Shaping a minibinder against a Rieske domain

A histidine sits on a strand of the target, a Rieske domain-containing protein from a Chloroflexota bacterium, near an isoleucine and a proline presented by loops. A 70-residue minibinder lays two helices across this site. All structures and binding effects described here come from computation, not from measurement.

Target sequence: MAGVAVAGVSARFFVGNALEVTPGQWAKVDEIARLPAGQMHTVIYRVRTKDAWRTTERTGALYAFSANGIDYTVLDATCTHLGCIVHWQEEREQFSCPCHEGFFSRTGEVLGGPPPRPLASVQTKIEEGVLYALV

Starting binder sequence: REELRKKLEELQKEIKAYEESLRITEILIRENKENGNHHQARQLERQAAMIRRKIEELEFQEYIVIQLLN

Predicted complex (target, then binder):
């Protein structure tokens, strides 16, 4: 068991993911200038996936944060318990699941309640002053 | 009296946070329906119903605090 990042799951799960042949897509999060450090930013992304003769649009919600305005963390907003969209509690510096009392840290680690795993961390890149997330 | 005003402010901030989760969830419901992903849309609708119940609970608490401040 590798035990890193995505590897918080078993090898069986990892093999199952490798059999899903939907490649990730880079979605624009926002210009860095619109993502000041020290604030949690909510982003709704939309990406199109072409599957044979159909174009399917996927949407989702992400949270972006940087303490220094240089290195950004992007988390999937989907609670790992039952898939509700978590919200950020600024004064408590934690995420809370609105459906069941699950809590996550700023970096997505479980702080309490039913969630079995951290919020999913999303790969990022910055190009020409724009933050992208691999969704 | 001052403690009640702080509680009211906290409730209002909490309601606003839950309303943001609901807003995002409703956007995702609409987009999944438009894309033909009806199974996912139904799952999201159940989640939205749970969020709405939580908001109703908080709004009742808000109402009580407002009455105590009068």
């Amino acid at each position: 068991m590798a035990g890193v990042a995505v590897a918080g799951v078993s090898a069986r799960f990892f093999v199952g993911n490798a059999l899903e042949v939907t490649p990730g897509q880079w979605a624009k999060v926002d210009e860095i200038a619109r993502l000041p450090a020290g604030q949690m930013h909510t982003v709704i992304y939309r990406v199109r996936t072409k599957d044979a003769w159909r174009t399917t649009e996927r949407t989702g919600a992400l949270y972006a944060f940087s303490a220094n305005g240089i290195d950004y963390t992007v988390l999937d907003a989907t609670c790992t318990h039952l898939g509700c969209i978590v919200h950020w509690q600024e004064e408590r510096e934690q995420f809370s699941c609105p459906c069941h009392e699950g809590f996550f840290s700023r970096t997505g680690e479980v702080l309490g309640g039913p969630p079995p795993r951290p919020l999913a961390s999303v790969q990022t890149k910055i190009e020409e002053g724009v933050l992208y997330a691999l969704v | 009296r001052e403690e009640l005003r702080k509680k009211l402010e906290e409730l209002q901030k909490e309601i606003k946070a839950y309303e943001e989760s609901l807003r995002i969830t409703e956007i995702l419901i609409r987009e999944n329906k438009e894309n033909g992903n009806h199974h996912q849309a139904r799952q999201l609708e159940r989640q939205a119903a749970m969020i709405r119940r939580k908001i109703e609970e908080l709004e009742f608490q808000e109402y009580i605090v407002i009455q105590l401040l009068n």

The binder's first helix runs from target Glu91, past His87 and Ile85, to the strands carrying Arg46 and Thr59. Its second helix meets the target loops around Cys84 and Pro98. Every substitution is made in the binder, starting from the parent, meaning the best design so far.

What is the likely effect of Ser21→Gln? A large loss in predicted binding. In the parent, this first-helix serine hydrogen-bonds to target His87 and the backbone of Ile85, and rests against Pro98. The mutant cannot be placed reliably on the target, perhaps because glutamine is too long for such close quarters.

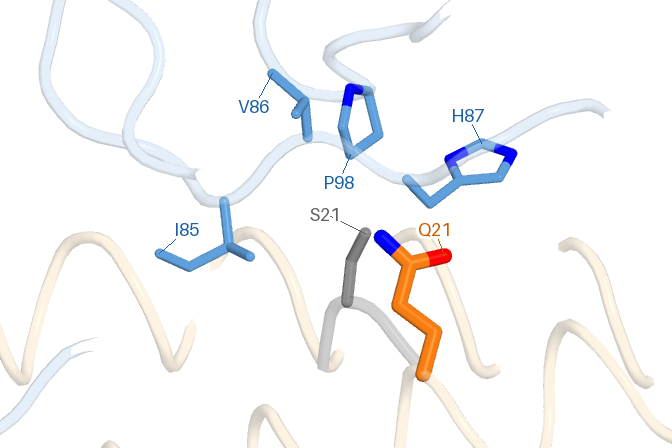
Ser21→Gln, with the old side chain gray, the new one orange, and target Ile85, Val86, His87 and Pro98 blue. These views use one predicted model apiece and draw its polar contacts as dashes; the discussion ignores those that don't recur across predictions.

In what direction, if any, would Lys13→Leu with Ile27→Gln move binding? Downward, the prediction says. On the first helix, Lys13 forms a salt bridge with target Glu91, and Ile27 leans on target Ile44. The mutant's binding geometry is uncertain. Removing the charge or making a hydrophobic contact polar could each be responsible.

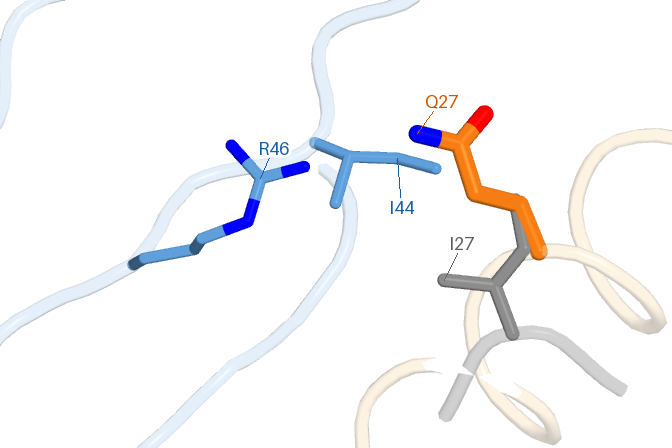
Ile27→Gln beside target Ile44 and Arg46.

What verdict describes the predicted consequence of Glu20→Tyr with Ser21→Gly? Decline. Glu20, on the first helix, only grazes target Thr42, while Ser21 bonds to target Ile85 and His87. No dependable complex emerges. Glycine lacks serine's hydroxyl and tyrosine adds bulk next door, and either may hurt.

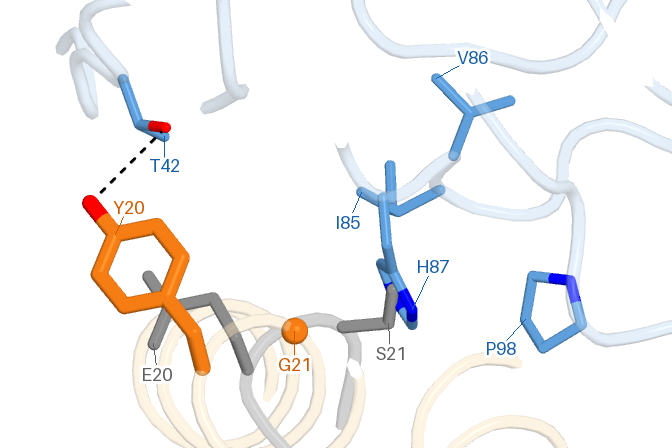
Glu20→Tyr and Ser21→Gly near target Thr42, Ile85, His87 and Pro98.

Would Glu20→Leu with Ser21→Thr bind better or worse than the parent? Worse, as modelled. Leu20 settles against target Thr42, but Thr21 touches target Ile85 without making serine's hydrogen bonds. Elsewhere, binder Ile27 leaves target Ile44, and binder Glu10 approaches the like-charged target Glu91. A hydroxyl alone seems insufficient at position 21, although the leucine may share the blame.

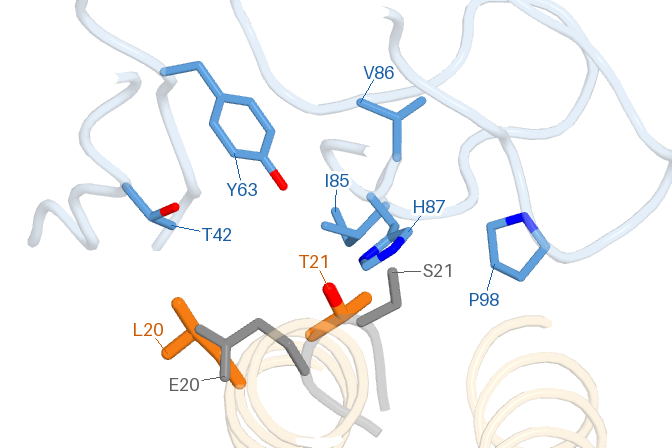
Glu20→Leu and Ser21→Thr near target Thr42, Tyr63, Ile85 and His87.

If Ile24→Asn and Glu31→Asp go in, does binding go down? Yes, it is predicted to drop. Along the first helix, Ile24 covers target Thr42 and Ile85, and Glu31 forms a salt bridge with target Arg46. The mutant has no trustworthy placement. Asparagine probably suits that nonpolar contact poorly, and aspartate has less reach, but their effects cannot be separated.

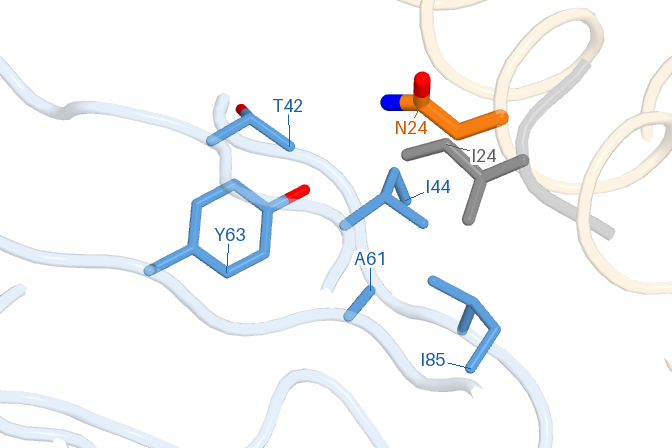
Ile24→Asn among target Thr42, Ile44, Ala61, Tyr63 and Ile85.

What is Lys13→Arg likely to do? Likely nothing much to predicted binding. Arginine keeps the salt bridge with target Glu91, though not lysine's packing against it, suggesting that the positive charge is what counts. The starting design remains the parent.

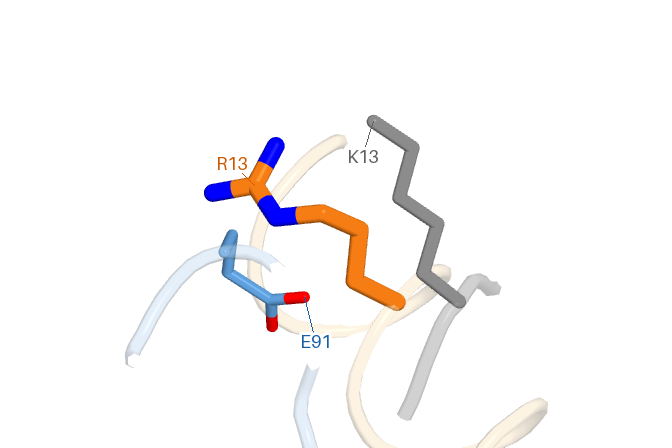
Lys13→Arg opposite target Glu91.

Which way, if any, would Glu20→Asp move binding? Downward, by the computation. The side chain keeps its charge and loses a methylene, and the mutant finds no convincing position on the target. Glutamate's faint contact with target Thr42 does not explain the loss.

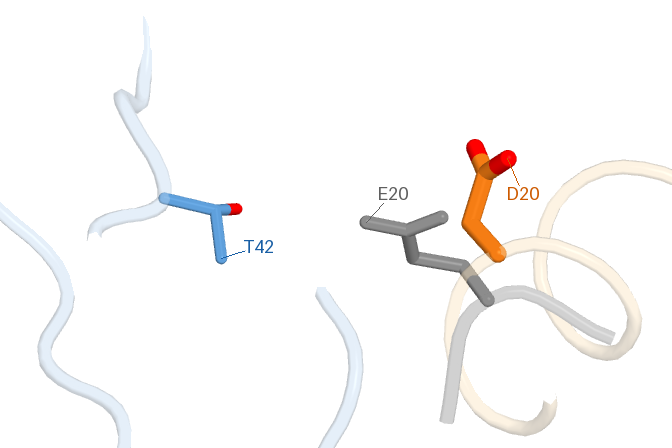
Glu20→Asp next to target Thr42.

What is predicted for Glu31→Leu with Asn35→Ile? Improvement. Leu31 gives up the salt bridge to target Arg46 but stays against Thr59. Ile35, late in the first helix, loses asparagine's hydrogen bond to the backbone of target Glu57 and lies against Glu57 and Arg58. Covering the carbon-rich parts of these strand residues may be worth more than polar bonds that compete with water. Both substitutions pass into the new parent.

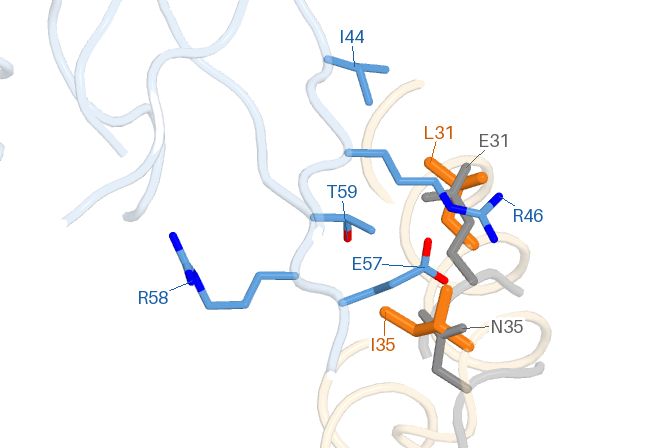
Glu31→Leu and Asn35→Ile with target Arg46, Glu57, Arg58 and Thr59.

Would Ile35→Ala with Ile51→Leu bind better or worse than this parent? Worse, in the prediction. Ala35 still reaches target Glu57 but not Arg58, while Leu51, on the second helix, meets target Pro98 as isoleucine does. Other contacts shift: binder Leu31 gains target Arg46, and binder Ile24 loses target Ile85. This mutant alone cannot show which substitution is costly, and neither is kept.

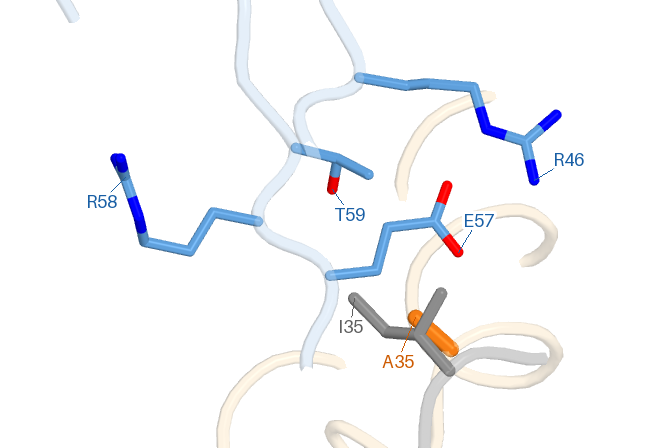
Ile35→Ala near target Arg46, Glu57, Arg58 and Thr59.

If Tyr18→Leu and Gln47→Leu go in, does binding go down? No, it is expected to hold steady. On the first helix, Leu18 retains target Pro98 but loses His87. On the second, Leu47 lies against target Gly83 and Cys84, giving up glutamine's contact with Cys99 and its hydrogen bonds to the Leu82 and Gly83 backbone. Those bonds appear replaceable. The parent is unchanged.

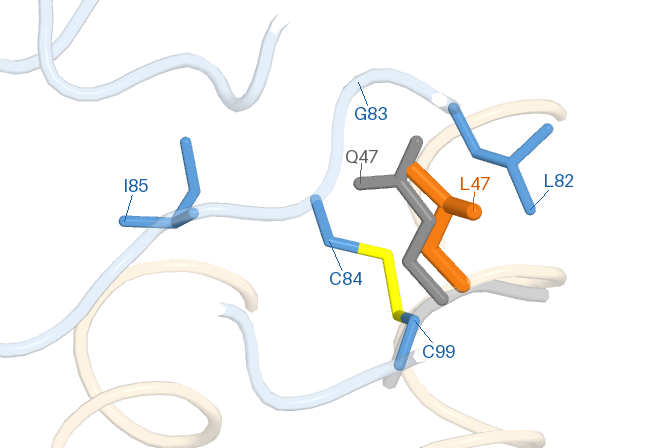
Gln47→Leu beside target Leu82, Gly83, Cys84 and Cys99.

What is the likely effect of Glu34→Gln with Gln47→Tyr? No real change in computed binding. At first-helix position 34, a salt bridge to target Arg46 becomes a hydrogen bond. Tyr47 still bonds to the backbone of target Leu82 and spreads over Gly83, Cys84 and Cys99. Each seems to do much of its predecessor's job, and neither is carried forward.

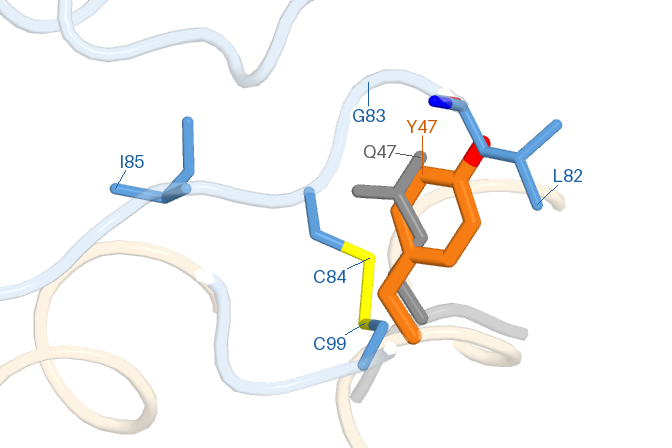
Gln47→Tyr beside target Leu82, Gly83, Cys84 and Cys99.

In what direction, if any, would Thr25→Gly with Gln47→Lys move binding? Downward, as modelled. Gly25 loses threonine's light touch on target Ile85. Lys47 keeps the bond to target Leu82 but loses the one to Gly83, along with the Cys99 contact. Glycine here might loosen the first helix, or lysine's charge might sit poorly against the loop. The parent stands.

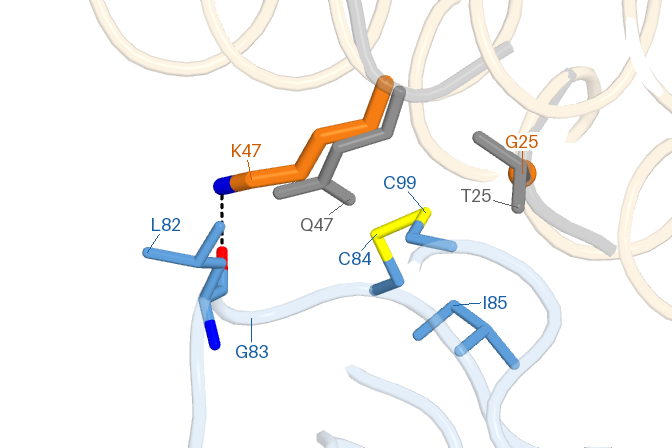
Thr25→Gly and Gln47→Lys with target Leu82, Gly83, Cys84 and Ile85.

What verdict sums up the prediction for Tyr18→Phe with Leu44→Tyr? Improvement. Phe18 sheds a hydroxyl and keeps its ring against target His87 and Pro98. Binder Leu44, on the second helix, has no lasting contact, whereas the longer tyrosine reaches target Ile85. That added cover is a plausible cause, though this mutant does not isolate it. Both substitutions join the parent.

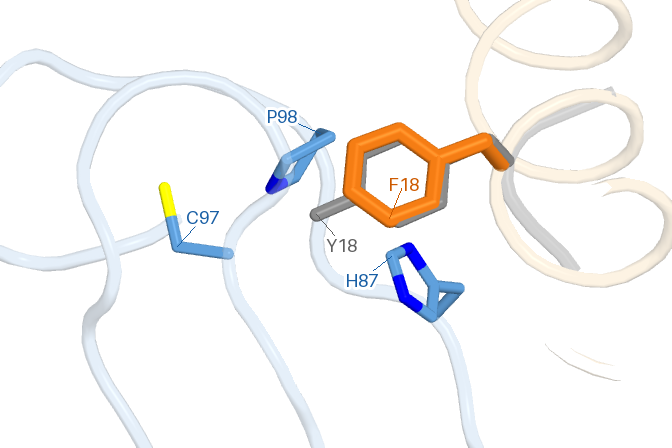
Tyr18→Phe near target His87, Cys97 and Pro98.

Would Phe18→Tyr with Lys54→Arg bind better or worse than the parent? Neither; predicted binding is about the same. Either ring meets target His87 and Pro98. On the second helix, Arg54 hydrogen-bonds to the backbone of target Pro98, which lysine only brushes. The new bond brings no evident benefit, and the parent stays.

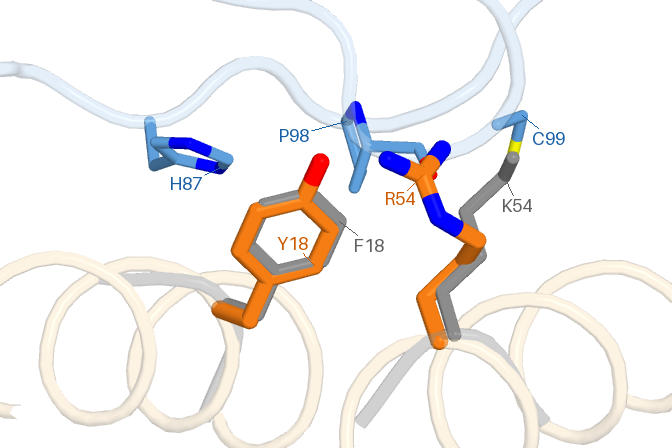
Phe18→Tyr and Lys54→Arg with target His87, Pro98 and Cys99.

If Ala17→Gly goes in, does binding go down? No, it is predicted to go up. Alanine rests against target His87, whereas Gly17 hydrogen-bonds to it through the backbone. Binder Glu20 also comes against that histidine, while binder Gln47 loses target Cys99. Glycine usually destabilizes a helix, but removing the methyl may let the first helix fit more closely here. This mutant becomes the parent.

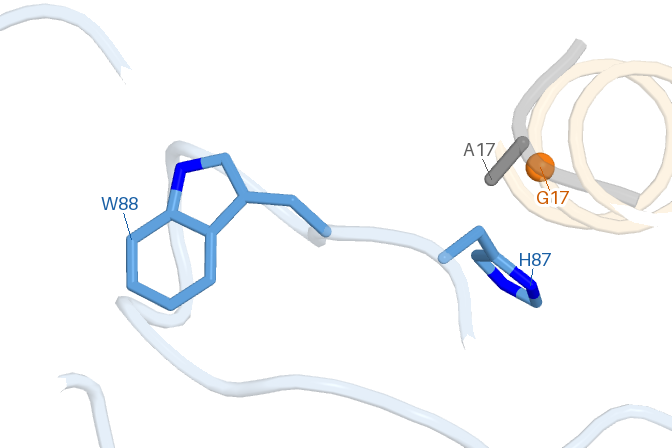
Ala17→Gly beside target His87 and Trp88.

What is Phe18→Tyr likely to do by itself? Likely it leaves predicted binding much as it is. Both rings lie against target His87 and Pro98, so the hydroxyl seems immaterial. This points to binder Tyr44 as the source of the earlier gain it shares with Phe18. The parent keeps phenylalanine.

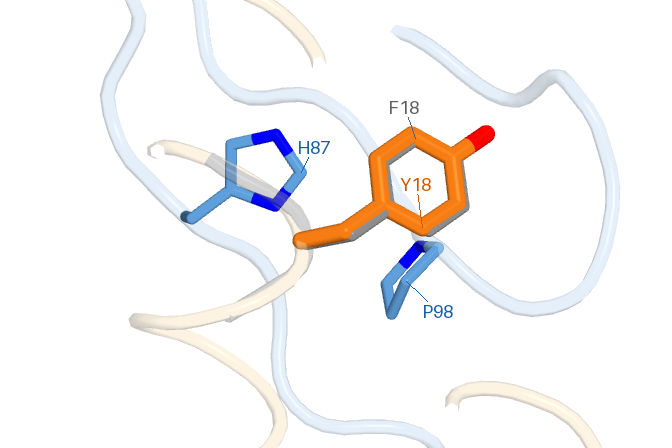
Phe18→Tyr near target His87 and Pro98.

Which way, if any, would Ile27→Tyr with Leu28→Ser move binding? Steeply downward, the prediction says. Tyr27 still meets target Ile44. Leu28, on the first helix, covers target Thr59, Gly60 and Ile85, whereas serine only skims Ile44 and Ile85. The hydrogen bonds from binder Gly17 to target His87 and from binder Ser21 to target Ile85 also vanish. Losing leucine's hydrophobic bulk may unseat the helix, though tyrosine could contribute. Neither is kept.

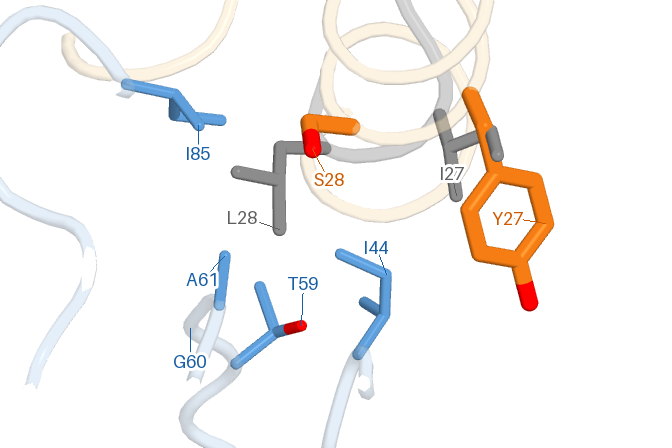
Ile27→Tyr and Leu28→Ser among target Ile44, Thr59, Gly60 and Ile85.

What consequence is predicted for Phe18→Tyr with Ile35→Ala? None. Tyr18 keeps the ring's contacts. In this parent Ile35 touches target Arg46 and Glu57; alanine retains Glu57, and binder Leu31 picks up Arg46, perhaps compensating. This casts suspicion on Ile51→Leu for the earlier loss involving Ala35, although the parents differ. The parent is unchanged.

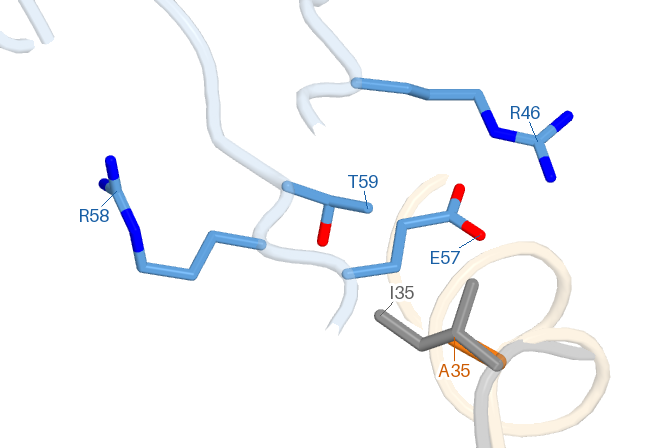
Ile35→Ala with target Arg46, Glu57, Arg58 and Thr59.

The best design overall carries Ala17→Gly, Tyr18→Phe, Glu31→Leu, Asn35→Ile and Leu44→Tyr. It is predicted to bind far better than the starting design, and its interface is modelled with confidence.

Final binder sequence: REELRKKLEELQKEIKGFEESLRITEILIRLNKEIGNHHQARQYERQAAMIRRKIEELEFQEYIVIQLLN

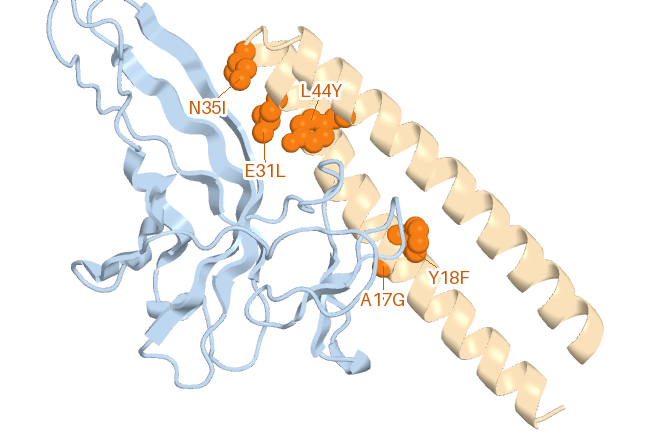
The final complex, with the target pale blue, the binder pale orange, and side chains that differ from the start as orange spheres.

What, then, does this target want from a binder? The predictions favor a close fit around target His87 and Ile85, with glycine at binder position 17 and serine at 21 supplying hydrogen bonds. They favor hydrophobic cover nearby: binder Ile24, Ile27 and Leu28 across the target's strands and Ile85, binder Tyr44 reaching the same isoleucine, and binder Phe18 or Tyr18, with Ile51, against target Pro98. Binder Leu31 and Ile35 together are preferred to the original polar pair, and either lysine or arginine at 13 suits target Glu91.

Binder positions 18, 34, 35, 47 and 54 appear to allow some variety, mostly on the evidence of paired substitutions. The predictions argue against replacing Ser21 or shortening Glu20. With less certainty about the individual cause, they also disfavor polar side chains at 24, 27 and 28, leucine at 13 or 51, and glycine at 25 combined with lysine at 47.